How can a small protein cover a patch of hydrophobic helical side chains while also satisfying the acids and amides around it? That is the problem posed by this site on an IS66 family transposase from Bacillaceae. All structures and outcomes here are computed, and none comes from an experiment.

The target, possibly a single domain: MNQTFGTYLVETFETQARNQILQASVVHFDETGLRSKGKTQWLHTLSTDQVTLQYVHEKRGTEAINEIDLLPKFKGIAVHDCLASYFVYENCEHAVYNAHLLRDLKAVYEQTEQSWTQDMIEILLLAKQQRECQEDPLNPIVVAWMDDTYVDITEKLLNRLSKRQDSVLLFVENSEVPFDNNLAERDLRMAK

The starting minibinder: QRPVDFRQTLKDPEQRRLFREILAGFSLEQLTRLLRLIMEGLDTDDPEEIYQIFERALERVRQ

Predicted starting complex, target first:
């Protein structure tokens, strides 16, 4: 019956961690570029409050996600940075980190002076503030300053708001879904 | 019931104060509904249409 005790222990650790990811109500998905011998590799991180799994892959998108083989089977809430590749997997709900939303609204204002962007920021931050007063706002995810890369940000922002509104607003409906408290609080202070 | 002119919320202190007073009276449910109504309409990049979306969404939530 216990013919491979060492195999059992190795299988239990990895299998248990993967199973904890699959059974979790909320999992955070992230990928970060790594430089290795002049080539970019991607560190894919899957995490909950209890477990973190990391995989290195040449690719960022669906090829890597399929080879890791967790998101395609996941049925909870996937929290991520609105990468199109994550939305391919429809067996789960999707929530997005709203850190870049506020930055993008600010950038559209700075480029176009369209004041609705500032009104949207104010509504979003007030909703976040009221939500945080109703629960413990502990959010382990910290968004560092990122390099400015100009893209057609207005079209991407409008598409995200119109097509992904349920994902943007899930943080209001589910207390386990983070908004992004550090970047949003800093932007609020600077917007005053 | 005074309407908010979203073209003026950054330029006119009275309009900004009105907007903030209205928002301060909203519950989280009302703020969420406001956001959903705005986001449902943002399939346009025309600023004048966007301002109208904000105006209509706010009016509906205030009722």
């Amino acid at each position: 019956m216990n013919q491979t005790f060492g195999t059992y222990l190795v299988e239990t650790f990895e299998t248990q961690a993967r199973n904890q990811i699959l059974q979790a109500s909320v999992v955070h998905f992230d990928e970060t570029g790594l430089r290795s011998k002049g080539k970019t590799q991607w560190l894919h991180t899957l995490s909950t409050d209890q477990v973190t799994l990391q995989y290195v892959h040449e690719k960022r998108g669906t090829e890597a996600i399929n080879e890791i083989d967790l998101l395609p089977k996941f049925k909870g809430i996937a929290v991520h940075d609105c990468l199109a590749s994550y939305f391919v997997y429809e067996n789960c709900e999707h929530a997005v980190y709203n850190a870049h939303l506020l930055r993008d609204l600010k950038a559209v204002y700075e480029q176009t002076e369209q004041s609705w962007t500032q009104d949207m920021i104010e509504i979003l931050l007030l909703a976040k503030q009221q939500r945080e007063c109703q629960e413990d706002p502990l959010n382990p995810i910290v968004v560092a300053w990122m390099d400015d890369t100009y893209v057609d940000i207005t079209e991407k922002l409008l598409n995200r708001l119109s097509k992904r509104q349920d994902s943007v607003l899930l943080f209001v409906e589910n207390s386990e879904v983070p908004f992004d408290n550090n970047l949003a609080e800093r932007d609020l202070r600077m917007a005053k | 019931q005074r309407p908010v002119d979203f073209r003026q919320t950054l330029k006119d202190p009275e309009q900004r104060r009105l907007f903030r007073e209205i928002l301060a009276g909203f519950s989280l449910e009302q703020l969420t509904r406001l956001l959903r109504l705005i986001m449902e309409g943002l399939d346009t990049d025309d600023p004048e249409e966007i301002y109208q979306i904000f105006e209509r969404a706010l009016e509906r939530v205030r009722q």

Residues numbered up to 63 are the binder's here, and those above 100 are the target's. Each step mutates the reference, the best design so far.

What happens with tyrosine in place of Phe54, which lies against Trp116, Asp119 and Met120, and glutamate in place of Arg60, also on helix 3 but without a steady contact?

Prediction: The variant scores about level with the reference and is not kept. Tyr54 hydrogen-bonds to the Trp116 backbone but leaves Met120, perhaps an even trade.

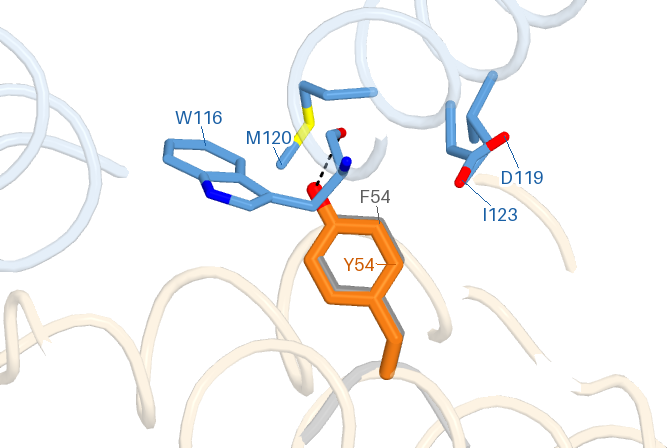
Tyrosine (orange) in place of Phe54 (gray), with target residues Trp116, Asp119 and Met120 (blue). These views use one predicted model apiece and draw its polar contacts as dashes; the discussion ignores those that don't recur across predictions.

On helix 1, Phe19 touches Asp119 and Ile123, while Leu23 touches Ile123 and Leu126. What about isoleucine in place of each?

Prediction: The pair scores far below the reference. Ile19 has no steady contact and Ile23 keeps only Ile123, suggesting that shape and reach matter as well as hydrophobicity.

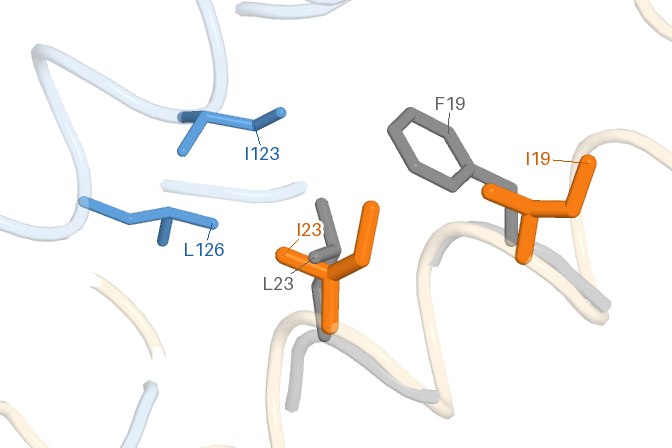
Isoleucines in place of Phe19 and Leu23, near Ile123 and Leu126, with the old binder overlaid on the new pose.

What if tyrosine in place of Phe54 comes with glutamine in place of Arg20, which salt-bridges Glu122, and serine in place of Glu40, which grazes Gln165 from helix 2?

Prediction: This design scores above the reference and replaces it. Gln20 hydrogen-bonds to Glu122, Ser40 to Gln165 and Tyr54 to the Trp116 backbone. Since Tyr54 brought no gain alongside Glu60, the other two mutations may be responsible, though neither is isolated.

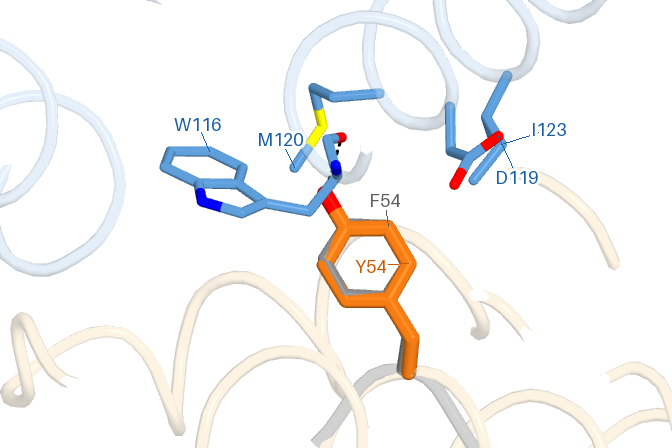
Tyrosine in place of Phe54, beside Trp116, Asp119 and Met120.

Loop residue Leu10 meets Tyr109, Ser115 and Gln118; Met39 on helix 2 meets Met120, Leu161, Gln165 and Leu169. How do tyrosine in place of Leu10 and leucine in place of Met39 fare?

Prediction: They score below the reference. Tyr10 trades Tyr109 for a hydrogen bond to Glu122, and the shorter Leu39 misses Met120. Lost packing may outweigh the new bond.

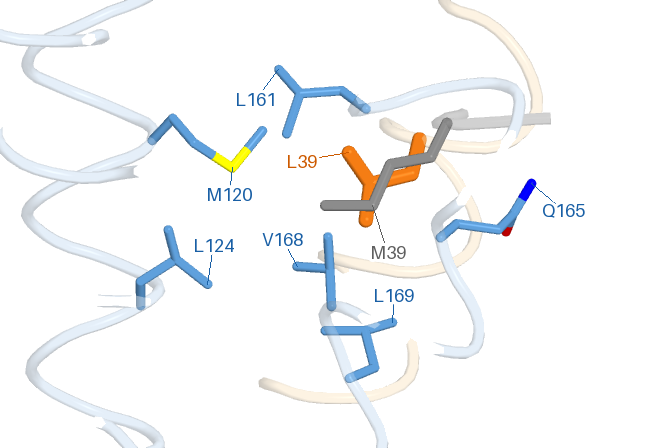
Leucine in place of Met39, among Met120, Leu161, Gln165 and Leu169.

Arg16 salt-bridges Glu122, Leu31 contacts Leu126, Ala127 and Gln130, and Arg36 pairs with Asp166 and Glu173. What follows from lysine in place of Arg16, valine in place of Leu31 and histidine in place of Arg36?

Prediction: The result scores far below the reference. His36 hydrogen-bonds to Gln165, but Val31 loses Gln130 and those salt bridges vanish, probably a costly loss on an acidic surface.

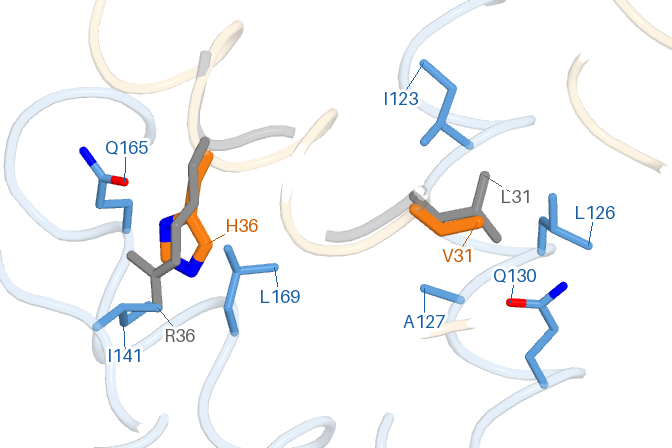
Valine in place of Leu31 and histidine in place of Arg36, with Leu126, Ala127, Gln165 and Leu169.

What about glutamine in place of Asp45, a loop residue brushing Leu158, and leucine in place of Pro47, which rests on Gln114?

Prediction: These score far below the reference, with no reliable placement on the target. Proline may help start helix 3, but contacts cannot settle the cause.

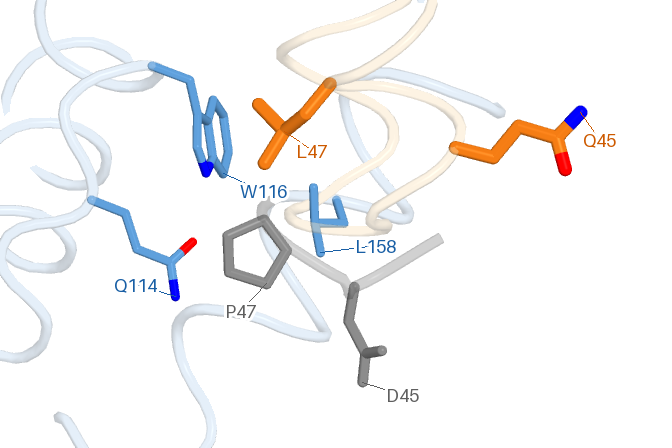
Glutamine in place of Asp45 and leucine in place of Pro47, overlaid on the earlier pose near Gln114, Trp116 and Leu158.

Loop residue Phe6 touches Ser115 and Asp119, Leu23 touches Ile123 and Leu126, and Leu34 on helix 2 touches Ile123. What comes of leucine in place of Phe6, phenylalanine in place of Leu23 and alanine in place of Leu34?

Prediction: Together they score far below the reference. Leu6 and Ala34 lose steady contact and Phe23 keeps only Ile123, so thinner packing is a likely cause.

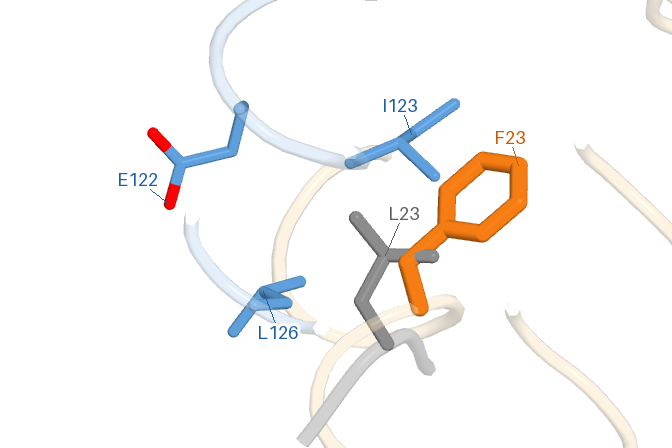
Phenylalanine in place of Leu23, beside Glu122, Ile123 and Leu126.

What happens with alanine in place of Leu10, which meets Tyr109, Ser115 and Gln118, and glycine in place of Thr32, which skims Leu169 and Val172 from helix 2?

Prediction: Scoring above the reference, this variant takes over that role. Ala10 keeps all three partners and adds a backbone hydrogen bond to Ser115, while Gly32 stays marginal. A smaller side chain may let the loop settle, although either mutation could contribute.

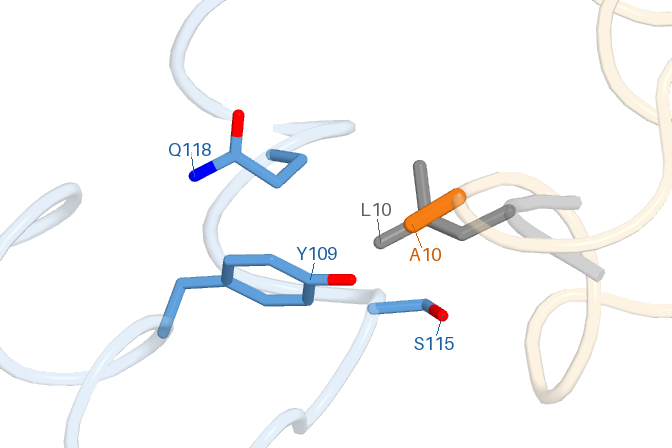
Alanine in place of Leu10, with Tyr109, Ser115 and Gln118.

Arg7 bonds through its loop backbone to Ser115, Arg36 bridges Asp166 and Glu173, and Tyr51 on helix 3 engages Ser115 and Trp116. How do alanine in place of Arg7, tyrosine in place of Arg36 and aspartate in place of Tyr51 fare?

Prediction: The trio scores far below the reference. Ala7 keeps its bond, so suspicion falls on Tyr36, which forms no salt bridges, and Asp51, which only grazes Trp116.

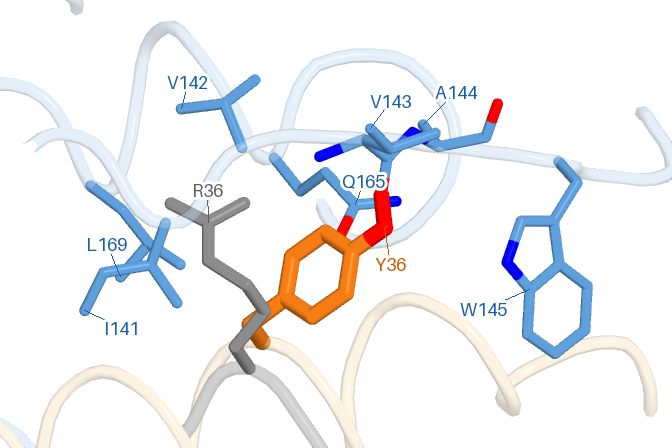
Tyrosine in place of Arg36, near Gln165 and Leu169.

On helix 2, Leu35 contacts Ile123, Leu124 and Leu169, and Ile38 brushes Met120 and Ile123. What about phenylalanine in place of Leu35 and valine in place of Ile38?

Prediction: This combination scores far below the reference. Phe35 spreads to Met120, Leu161 and Val168, and Val38 meets Met120, but Met39 loses Met120 and Val168. The ring may crowd its neighbor.

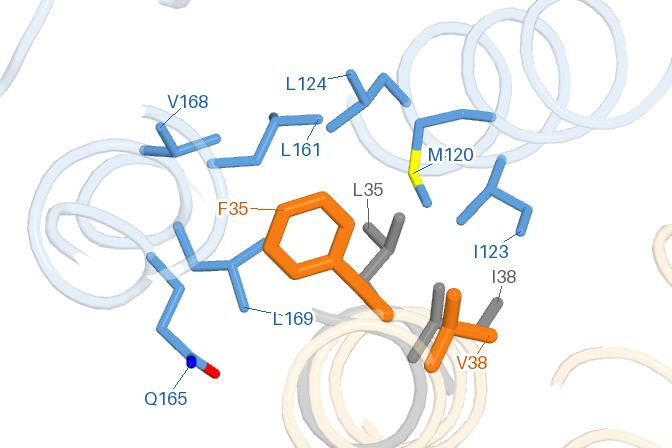
Phenylalanine in place of Leu35 and valine in place of Ile38, among Met120, Leu124 and Val168.

Gln20 hydrogen-bonds to Glu122 and Ser40 to Gln165, while Leu28 on helix 2 lies against Ala127, Gln130, Arg131 and Val172. What follows from arginine in place of Gln20, histidine in place of Leu28 and methionine in place of Ser40?

Prediction: The design scores below the reference. Arg20 regains its salt bridge, His28 adds hydrogen bonds to Gln130 and the Val172 backbone but leaves Ala127, and Met40 scarcely reaches Gln165. The new polar contacts apparently fail to cover the losses.

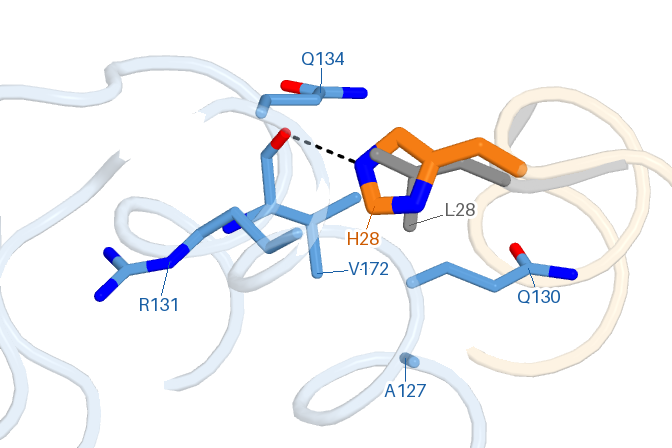
Histidine in place of Leu28, with Ala127, Gln130, Arg131 and Val172.

What comes of isoleucine in place of Leu31, which touches Leu126, Ala127 and Gln130, and phenylalanine in place of Ile38, which skims Met120 and Ile123?

Prediction: These mutations score below the reference. Phe38 settles against Trp116 and Met120, but Ile31 loses Gln130, as valine did. Branching near the backbone may suit position 31 poorly.

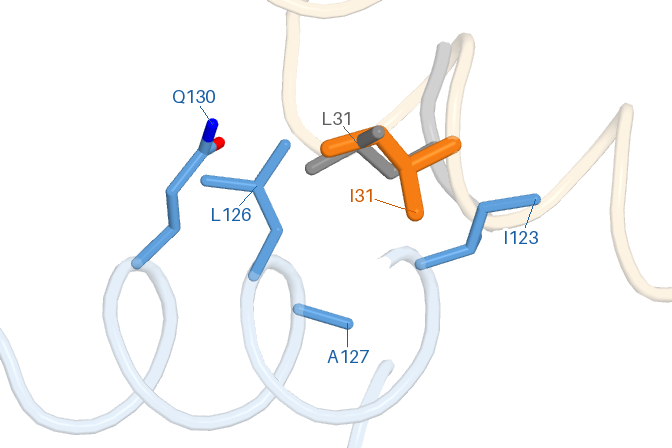
Isoleucine in place of Leu31, beside Leu126, Ala127 and Gln130.

Leu28 reaches Ala127 and Val172, Arg36 bridges Asp166 and Glu173, and Met39 sits among Met120, Leu161 and Leu169. What about aspartate in place of Leu28, asparagine in place of Arg36 and histidine in place of Met39?

Prediction: This step scores far below the reference and yields no trustworthy complex. Helix 2 plausibly loses both hydrophobic fit and charge pairing.

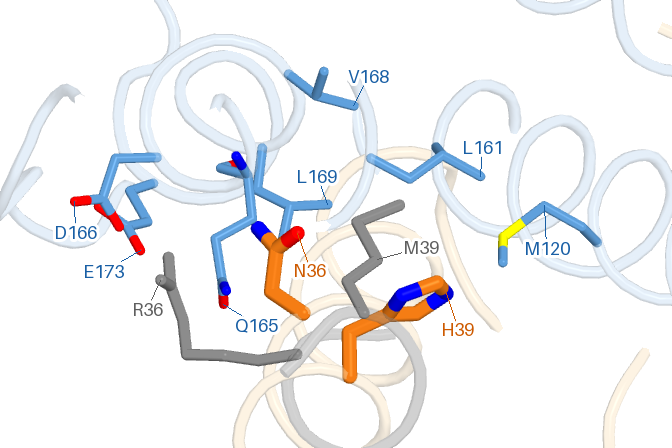
Asparagine in place of Arg36 and histidine in place of Met39, overlaid on the earlier pose near Met120, Asp166 and Glu173.

How does the binder fare with phenylalanine in place of Leu23, which contacts Ile123, and asparagine in place of Tyr54, which lies against Trp116 and Asp119?

Prediction: It scores far below the reference, and its docking is uncertain. Added bulk at 23 or the missing ring at 54 could be responsible.

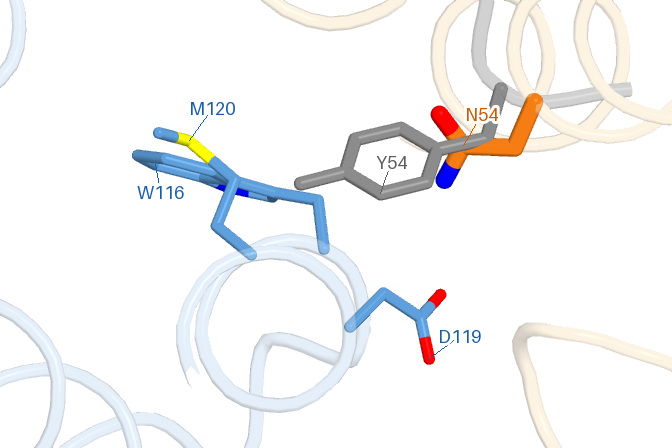
Asparagine in place of Tyr54, with Trp116, Asp119 and Met120.

What happens with isoleucine in place of Leu34, which touches Ile123, and lysine in place of Leu42, a loop residue against Leu158 and Leu161?

Prediction: The variant scores far below the reference. Ile34 only brushes Ile123 and Lys42 has no steady partner, probably because a charge suits those leucines poorly.

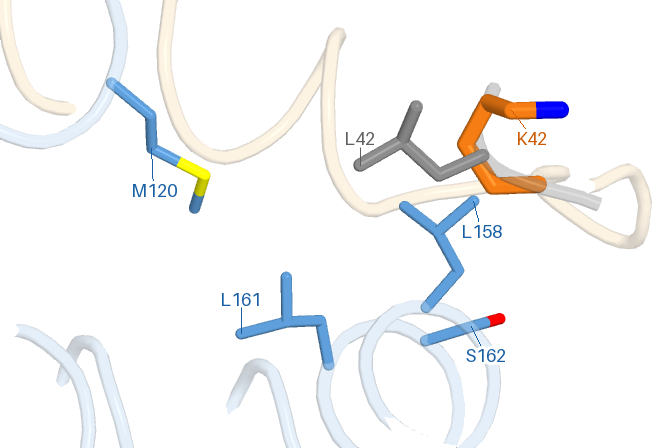
Lysine in place of Leu42, near Leu158 and Leu161.

The Arg7 backbone bonds to Ser115, Leu35 meets Ile123, Leu124 and Leu169, and Pro47 meets Gln114. What follows from glutamine in place of Arg7, serine in place of Leu35 and valine in place of Pro47?

Prediction: The set scores far below the reference, without a dependable pose. A small polar serine facing hydrophobic residues is one suspect, and losing proline is another.

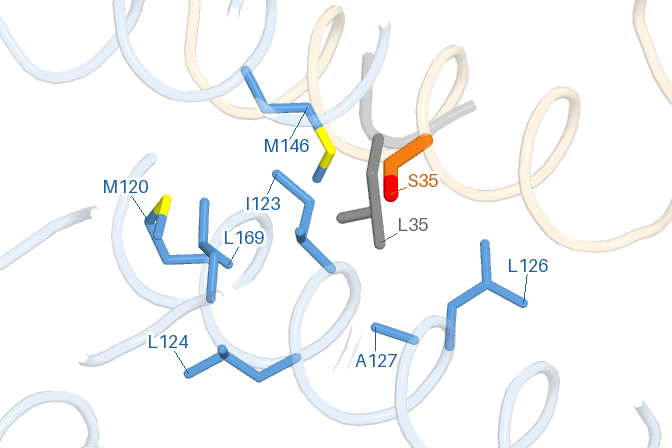
Serine in place of Leu35, among Ile123, Leu124 and Leu169.

Phe19 and Leu23 both contact Ile123, and loop residue Ser27 grazes Gln130. What about glutamine in place of Phe19, glutamate in place of Leu23 and isoleucine in place of Ser27?

Prediction: They score far below the reference, leaving the binding geometry unresolved. Polar side chains probably make a poor cover for Ile123.

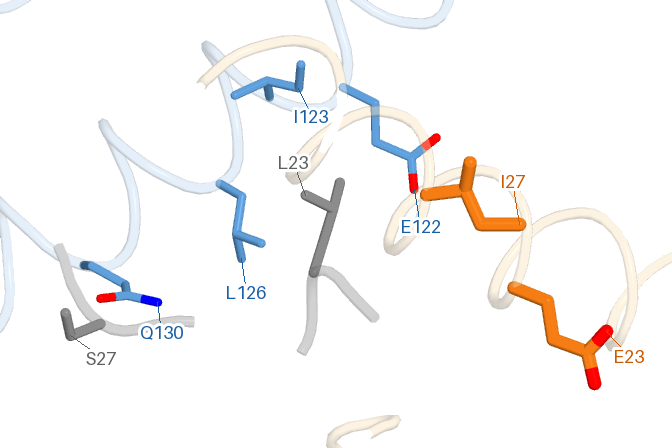
Glutamate in place of Leu23 and isoleucine in place of Ser27, overlaid on the earlier pose near Ile123, Leu126 and Gln130.

The best design scores far above the start: QRPVDFRQTAKDPEQRRLFQEILAGFSLEQLGRLLRLIMSGLDTDDPEEIYQIYERALERVRQ

It carries Ala10, Gln20, Gly32, Ser40 and Tyr54, and its interface is predicted with confidence.

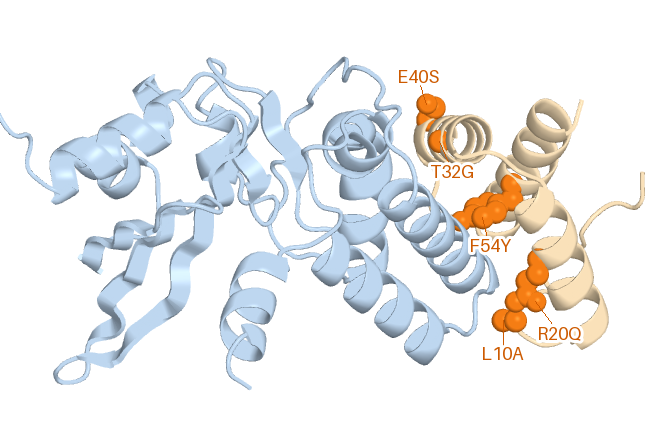
The final complex, with the target pale blue, the binder pale orange and the changed side chains as orange spheres.

What does this target want from a binder? The predictions favor a closely fitted hydrophobic center: Phe19, Leu23, Leu34 and Leu35 around Ile123, Leu28 and Leu31 on Ala127, and Met39 and Leu42 on Leu161. They favor aromatic residues at 51 and 54 against Trp116, proline at 47, and arginine at 36 for Asp166 and Glu173. At the rim, they lean toward a small residue at 10 and neutral hydrogen-bonding side chains at 20 and 40.

They disfavor polar or charged replacements in the center, larger rings at 23 and 35, and isoleucine or valine in place of the leucines at 23, 31 and 34. Because every step combines mutations, each preference at a single position remains an inference.